Substitutions in a minibinder against a Bacillota dUTPase

The target is a dUTPase from Bacillota.

Target sequence: MTTNVFDVMLQKQKELQLRLGMDLDNFTPKERAAFVKEFSLWAIDEYSEMLHELPYAKGWSKKYDKPDYDHEKQYQLCKEEFIDVLTFSMSVAAALGFTGEEMERMYLEKNGVNHKRQDNNY

Starting binder sequence: SDEEEELAEELVDLLRSGAERGATPEELDEIIQQFAEETGNRKLGRFFLAFFRFFIVRADERGEDVNSEEILERIIEQLQEAFRRLMAALRQ

Predicted complex (target, then binder):
């Protein structure tokens, strides 16, 4: 299967939001703005939660060096919070009308990678 | 969790009481913020804020009077249902 991973994530978010009562494909401009704003703010809040789990985030604290502090567990929790950030961000992307192809192309262009596909005849 | 479900029910009751007393959407929004702050449950608070604010905008866009008790009670029911569905989805 050569499914674009962005398409998978966008579809998953559309399906979840629809179950929760929001049809991301059928927003008015004001509904889109409200959704994008609130879920962007939620993603920002989740970044804050992620930082609370991050070892050495409070550089003055000595707790991180104690024998009973579990660095691996805290990094795993941090990664879980980051997935929540991604989840909210993908709902925002779906509400903005992204396709997986568009996300891939724009991401690669922003990172200086030539997105041009090899085959345009065939 | 059971704790989040109990807190959500308490918040829904507070919102319903507010609507019955004639609270505006802005006052109900403040109830959610205060509840999240007092309980320390930021995730529950963010869920209720995001969905409440969206449902208010949607009702307004559909020409409903968001200051009426009837409309606010419907929105509160939509919030409760959205939360129930979230909890069901998390159990999968």
């Amino acid at each position: 299967m050569t499914t674009n991973v962005f398409d998978v994530m966008l579809q998953k978010q559309k399906e979840l939001q629809l179950r929760l009562g929001m049809d991301l494909d059928n927003f008015t401009p004001k509904e889109r703005a409200a959704f994008v704003k609130e879920f962007s703010l939620w993603a920002i809040d989740e970044y804050s939660e992620m930082l609370h789990e991050l070892p050495y985030a409070k550089g003055w604290s000595k707790k991180y060096d104690k024998p009973d502090y579990d660095h691996e567990k805290q990094y795993q929790l941090c990664k879980e919070e980051f997935i929540d950030v991604l989840t909210f961000s993908m709902s925002v992307a779906a509400a903005l009308g992204f396709t997986g192809e568009e996300m891939e192309r724009m991401y690669l262009e922003k990172n200086g990678v030539n997105h041009k596909r090899q085959d345009n005849n065939y | 969790s059971d704790e989040e479900e109990e807190l959500a029910e308490e918040l829904v009751d507070l919102l319903r009481s507010g609507a019955e007393r004639g609270a505006t959407p802005e006052e109900l929004d403040e109830i959610i913020q205060q509840f999240a702050e007092e309980t320390g449950n930021r995730k529950l608070g963010r869920f209720f804020l995001a969905f409440f604010r969206f449902f208010i905008v949607r009702a307004d866009e559909r020409g409903e009077d968001v200051n009426s008790e009837e409309i606010l009670e419907r929105i509160i029911e939509q919030l409760q249902e959205a939360f129930r569905r979230l909890m069901a989805a998390l159990r999968q």

Every structure and outcome described here comes from computation, and none reflects a measured affinity.

Round 1. The starting binder, the first template, receives F51L, A89I and Q92E. Phe51, in its third helix, rests against target Leu20, Met22 and Phe39; Ala89, in the fourth, grazes target Arg19; and Gln92 has no steady partner. Predicted binding is improved, and the variant becomes the template. Leu51 keeps Met22 and Phe39, Ile89 packs against Arg19, and Glu92 forms a salt bridge with that arginine. Engaging both the hydrocarbon stem and the charged tip of Arg19 may outweigh the loss of a salt bridge between binder Glu61 and target Lys30.

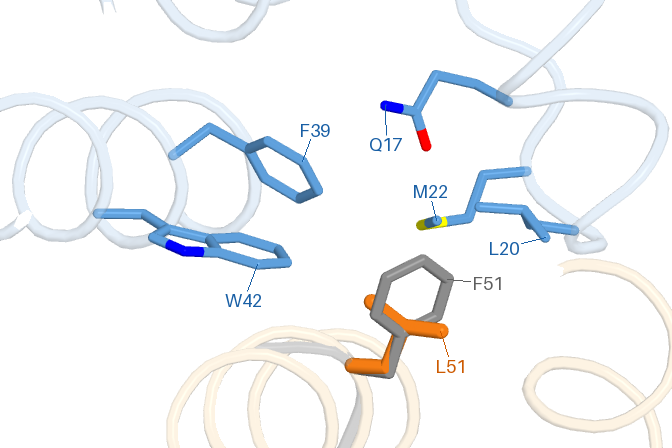
F51L beside target Leu20, Met22 and Phe39, with the old side chain gray, the new one orange and target residues blue. Throughout, dashed lines are the polar contacts of just the one model drawn; the text follows the consensus of the predictions, so the two can differ.

Round 2. L51M, F54R, F55W and I89D are made together. Leu51 touches target Met22 and Phe39, Phe54 nestles among target Met22, Phe27, Glu31 and Phe35, Phe55 brushes target residues 20 to 22, and Ile89 lies on target Arg19. The variant ranks far lower, with no reliable bound structure. Placing a charged arginine in the largely nonpolar site of Phe54 is one plausible cause.

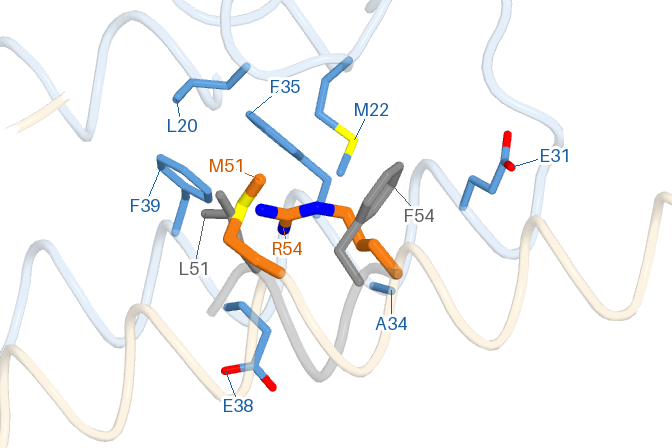
F54R and L51M near target Met22, Glu31, Phe35 and Phe39.

Round 3. A50W, F54M and V57Q all fall in the third helix, where Ala50 meets target Trp42, Phe54 fills the site around target Phe27 and Phe35, and Val57 contacts target Lys30 and Ala34. Computed binding goes down sharply. No dependable pose emerges, but tryptophan may be too large for the alanine's space, and flexible methionine may replace a flat ring poorly.

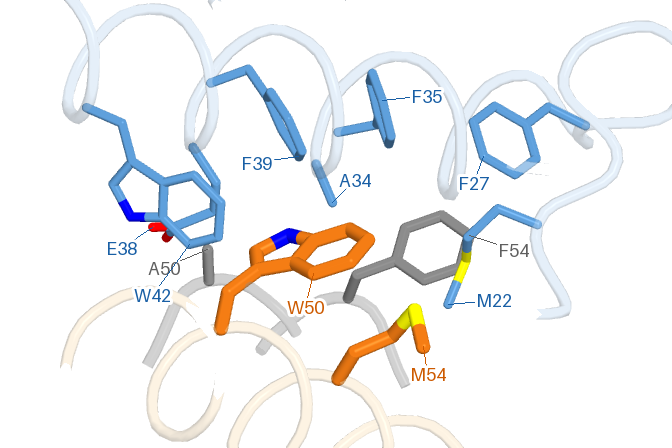
A50W and F54M with target Phe27, Phe35, Phe39 and Trp42.

Round 4. The substitutions are R42N, A50N and E61H. Binder Arg42 makes salt bridges with target Asp45 and Glu49, Ala50 lies against target Trp42, and Glu61 leans on target Thr28 and Lys30. Predicted binding is greatly reduced, and the binder's placement becomes uncertain. Asparagine cannot supply the arginine's charge, and at position 50 it would press a polar amide against an aromatic surface; either could contribute.

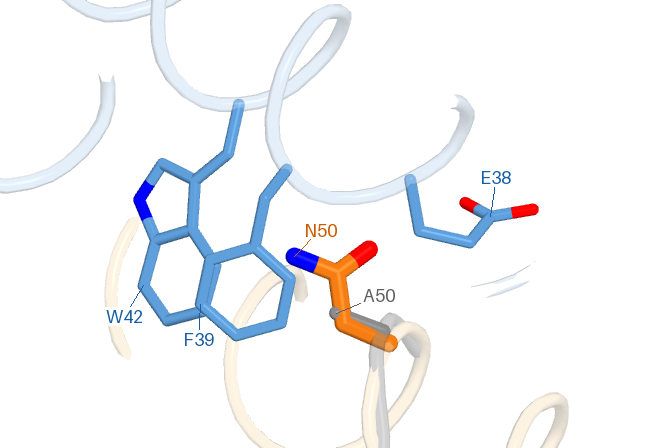
A50N beside target Glu38, Phe39 and Trp42.

Round 5. R42L, L51Y and R62V replace two arginines and a leucine. Binder Arg42 pairs with target Asp45 and Glu49, Arg62 pairs with target Glu31, and Leu51 sits on target Met22 and Phe39. This combination ranks lower. Tyr51 adds contact with target Leu20 and a hydrogen bond to target Gln17, but Leu42 only skims Glu49 and Val62 has no lasting contact. Although binder Arg58 now pairs with Glu31, binder Glu61 also comes close to that like charge. The lost salt bridges probably cost more than the tyrosine offers.

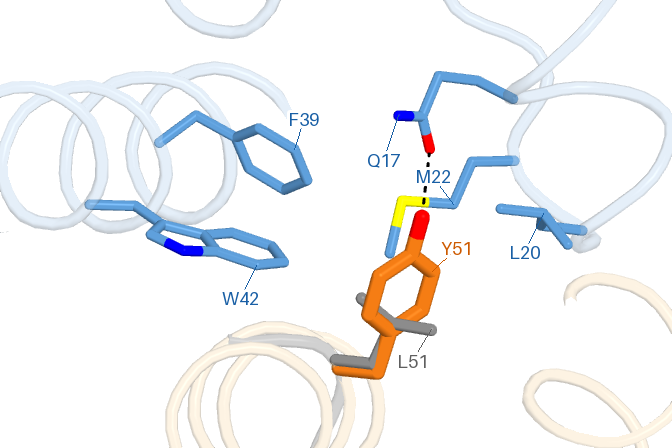
L51Y among target Gln17, Leu20, Met22 and Phe39.

Round 6. Next come R46N, R58S and Q80K. Binder Arg46 lies on target Trp42 and pairs with target Asp45, Arg58 touches target Glu31 and hydrogen-bonds to the backbone of target Gly21, and Gln80 has no regular partner. Predicted binding is essentially unchanged, so the template stays. Asn46 keeps Trp42 and hydrogen-bonds to Asp45, Ser58 hydrogen-bonds to Glu31, and Lys80 remains unengaged. Smaller polar groups apparently can stand in for these two arginines.

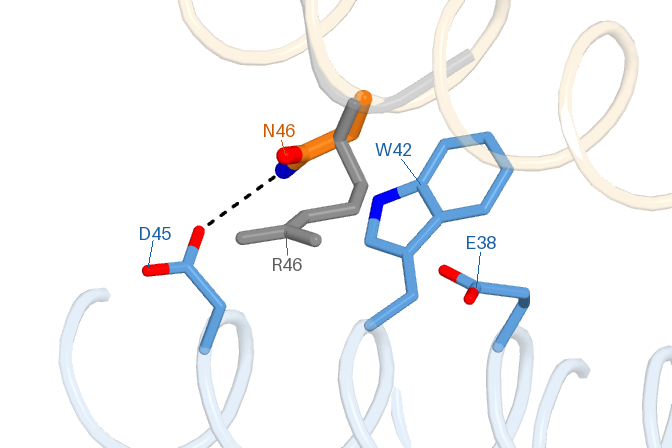
R46N with target Glu38, Trp42 and Asp45.

Round 7. R46G, F54L, F55H and I89W are combined. In the template, Arg46 contacts target Trp42 and Asp45, Phe54 occupies the site at target Phe27 and Phe35, Phe55 lightly meets the target around Gly21, and Ile89 covers target Arg19. The set is predicted to destabilize the complex severely and yields no trustworthy pose. Glycine removes the side-chain contacts at 46 and tends to weaken helices, while leucine may underfill the site at 54.

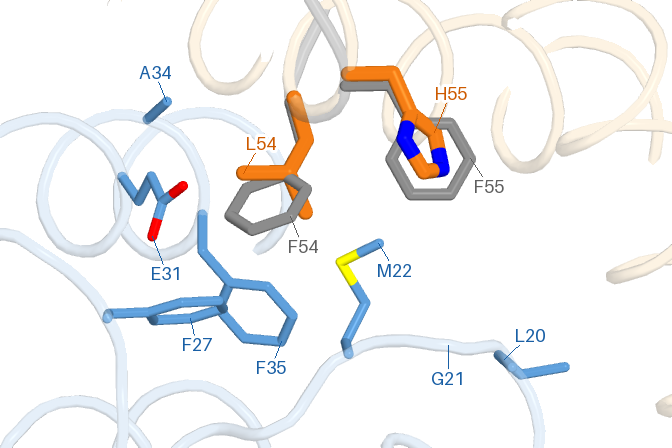
F54L and F55H near target Gly21, Met22, Phe27 and Phe35.

Round 8. This round brings S17D, E30A, E61D and R85N. Binder Ser17 and Glu30, in the first and second helices, make no steady target contact; Glu61 rests on target Thr28 and Lys30; and Arg85 hydrogen-bonds to the backbone of target Arg19. The variant ranks higher, and all four substitutions pass into the template. Asp61 hydrogen-bonds to Thr28 and still touches Lys30, despite the nearby negative charge of target Glu31. Asn85 preserves the backbone bond, while Asp17 and Ala30 stay off the interface. Shorter side chains may form these hydrogen bonds with less loss of freedom, though no single substitution can be credited.

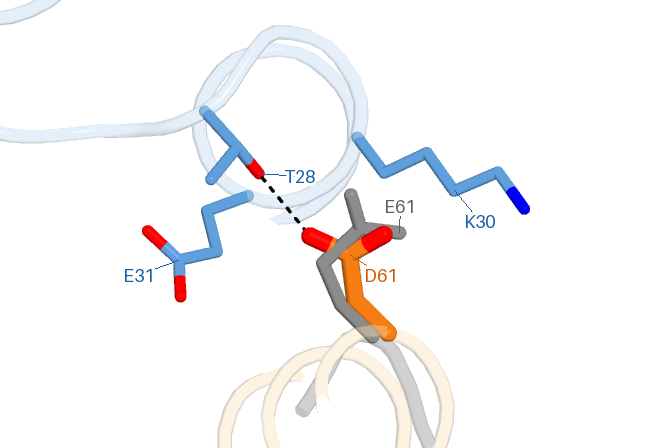
E61D beside target Thr28, Lys30 and Glu31.

Round 9. F47M, A50P and L51S alter the middle of the third helix, where Phe47 and Ala50 meet target Trp42 and Leu51 meets target Met22 and Phe39. Computed binding drops steeply. Met47 loses its hold on the target, Ser51 scarcely reaches the leucine's partners, and Pro50 touches Phe39 and Trp42. Binder Arg46 leaves target Glu38, its partner in this template, for target Glu46 and Asp84. Lost nonpolar packing and a proline-distorted helix are likely explanations.

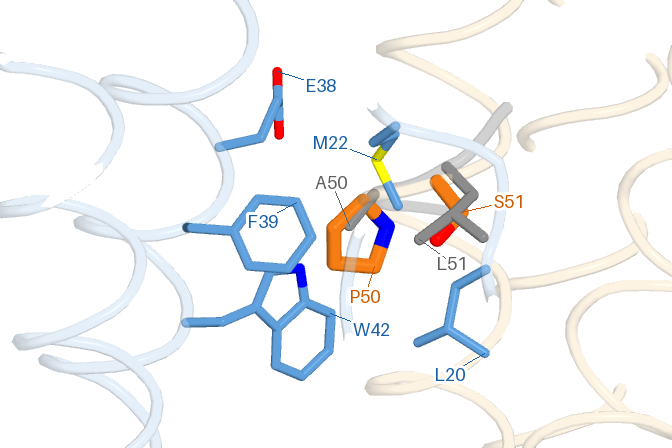
A50P and L51S with target Met22, Phe39 and Trp42.

Round 10. The template receives F47N, F54H, A82Q and A88P. Phe47 contacts target Trp42, Phe54 sits by target Phe27 and Phe35, Ala82 lies on target Leu20, and Ala88 grazes target Arg19. These changes are expected to reduce affinity greatly. Asn47 leaves Trp42, His54 loses Phe35, Gln82 hydrogen-bonds to the Leu20 backbone, and Pro88 makes no steady contact. Binder Leu51 and Val57 also slip from target Phe39 and Ala34, suggesting that the helix seats differently with polar groups in place of its phenylalanines.

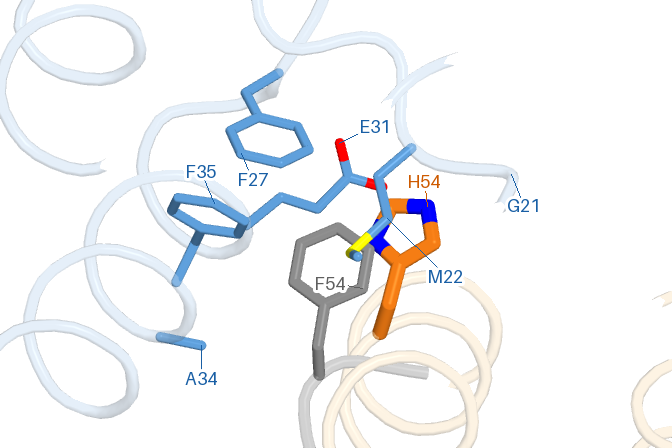
F54H among target Met22, Phe27, Glu31 and Phe35.

Round 11. F47Y, D61E and E92Q are each conservative in size. Phe47 rests on target Trp42, Asp61 contacts target Thr28 and Lys30, and Glu92 pairs with target Arg19. The variant ranks much lower. Tyr47 keeps Trp42 and Glu61 keeps both partners, including the hydrogen bond to Thr28, whereas Gln92 loses the salt bridge. That loss may contribute, but the contacts do not explain so large a fall.

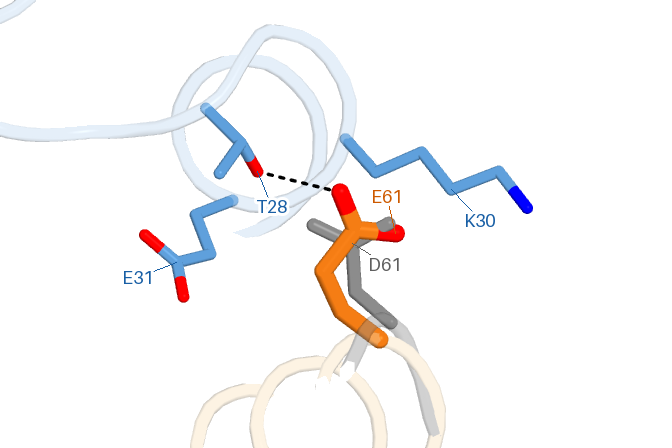
D61E with target Thr28, Lys30 and Glu31.

Round 12. L51F and L86F are tried with E92Q. Leu51 touches target Met22 and Phe39, Leu86 brushes target Leu20, and Glu92 supplies the salt bridge to target Arg19. Predicted binding is reduced. Both new rings pack against Leu20, and Phe51 retains the leucine's partners, but Gln92 only skims Arg19. Extra aromatic contact seemingly fails to repay the lost charge pair. Since this fall is smaller than in round 11, E92Q alone probably does not account for that result.

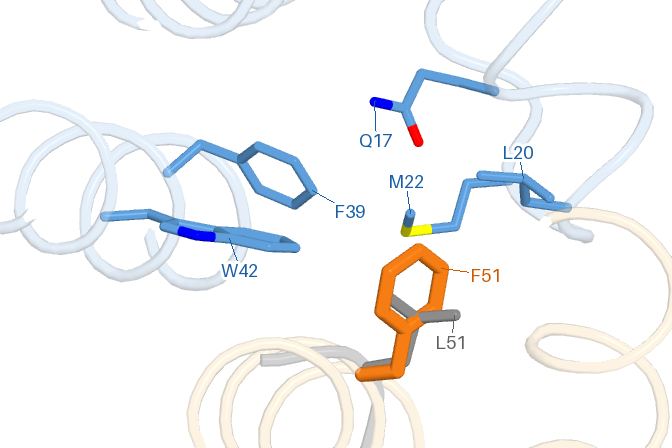
L51F near target Leu20, Met22 and Phe39.

Round 13. The substitutions are R42I, F47Y, A50L and I89L. Binder Arg42 pairs with target Asp45 and Glu49, Phe47 and Ala50 adjoin target Trp42, and Ile89 spans target Leu16 and Arg19. Computed binding goes down by a wide margin. Ile42 has no steady partner, Tyr47 stays on Trp42, and Leu89 keeps only Arg19. Leu50 additionally reaches target Met22, Glu38 and Phe39, while binder Leu51 loses Phe39 and binder Arg46 swaps Glu38 for Glu49. Bulk at 50 may displace its neighbors, compounding the loss of Arg42.

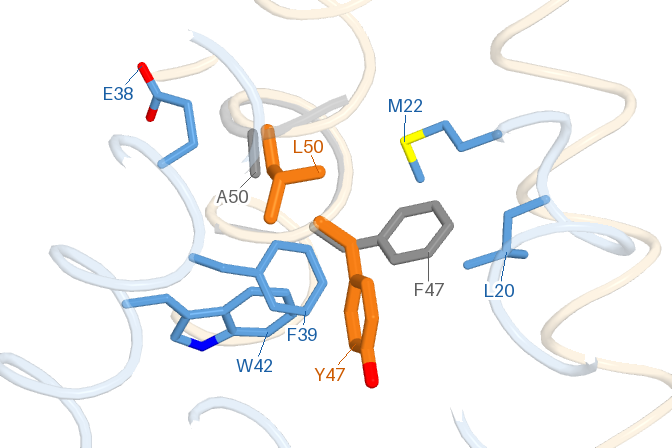
A50L and F47Y with target Met22, Glu38, Phe39 and Trp42.

Round 14. R42E, R46F, A50I and E92Q enter together. Binder Arg42 forms salt bridges with target Asp45 and Glu49, Arg46 with target Glu38, and Glu92 with target Arg19; Ala50 and Arg46 both lie on target Trp42. A large destabilization of the complex is predicted. Glu42 now faces like charges, Phe46 packs on Trp42 and Asp45 without a salt bridge, and Gln92 hardly meets Arg19. Ile50 spreads onto Glu38 and target Phe39, but repulsion and lost charge pairs probably dominate.

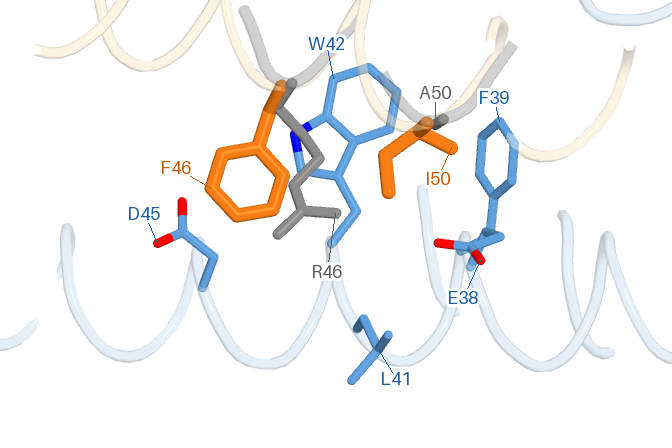
R46F and A50I beside target Glu38, Phe39, Trp42 and Asp45.

Round 15. R58Y accompanies L86V and I89V. Arg58 contacts target Glu31 and the Gly21 backbone, Leu86 grazes target Leu20, and Ile89 covers target Leu16 and Arg19. The design ranks far lower, and no credible pose is found. A rigid ring may fit poorly at 58, or the valines may leave the fourth helix underpacked; the cause remains unresolved.

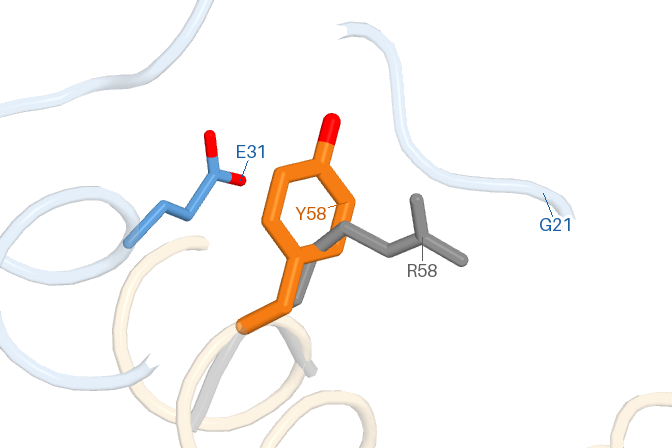
R58Y near target Gly21 and Glu31, with the variant laid onto the template's pose.

Round 16. E9A, R21A and E37A replace binder residues with no steady target contact, and R58Q replaces the arginine that touches target Gly21 and Glu31. Predicted binding stays about level, and the template is retained. The alanines remain off the interface, and Gln58 hydrogen-bonds to Glu31, although binder Leu51 loses target Phe39. As in round 6, a bond to Glu31 seems able to replace the one to Gly21.

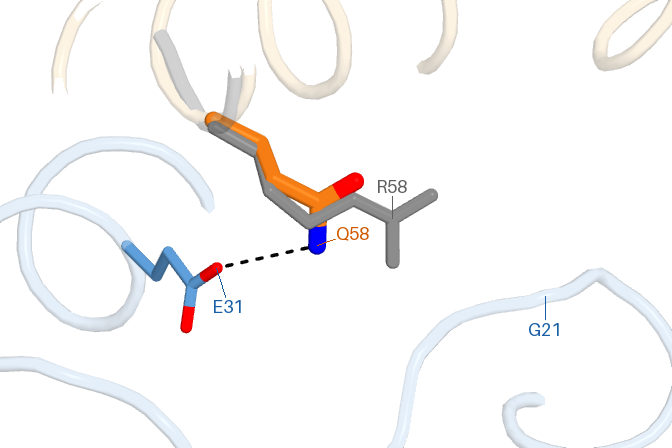
R58Q beside target Gly21 and Glu31.

The best design overall is the round 8 template, carrying S17D, E30A, F51L, E61D, R85N, A89I and Q92E. It ranks higher than the start, and its interface is predicted with confidence.

Final binder sequence: SDEEEELAEELVDLLRDGAERGATPEELDAIIQQFAEETGNRKLGRFFLALFRFFIVRADDRGEDVNSEEILERIIEQLQEAFRNLMAILRE

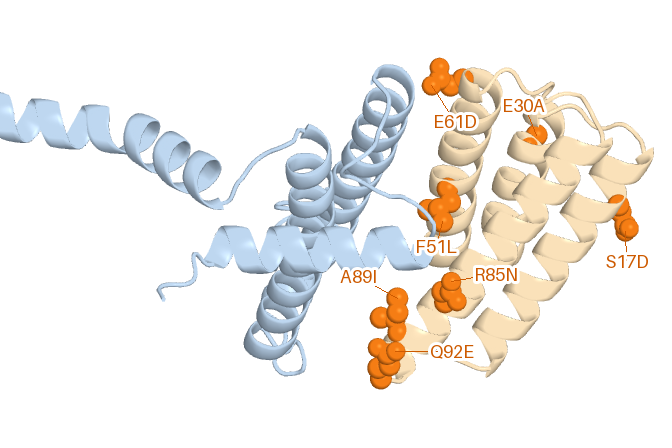
The final complex, with the target pale blue, the binder pale orange and side chains that differ from the start shown as orange spheres.

The predictions favor a third helix with a nonpolar center: Phe47 and a small Ala50 against target Trp42, Leu51 against target Met22 and Phe39, and Phe54 among target Met22, Phe27 and Phe35, with Val57 beside target Lys30 and Ala34. Every variant altering 47, 50 or 54 ranks far lower, though always with other substitutions present.

Around this center, the modelled interface favors positive charges facing the target's acidic residues: binder Arg42 toward Asp45 and Glu49, Lys43 toward Glu46 and Asp84, and Arg46 and Arg53 toward Glu38. Binder position 46 also accepts asparagine, and 58 accepts serine or glutamine. The top design places Asp61 by target Thr28 and Ala82 on target Leu20, and surrounds target Arg19 with Asn85, Ile89 and Glu92.

The predictions argue against bulk at binder position 50, polar replacements for Phe47 or Phe54, prolines within the contacting helices, and removal of the charges at 42 and 92.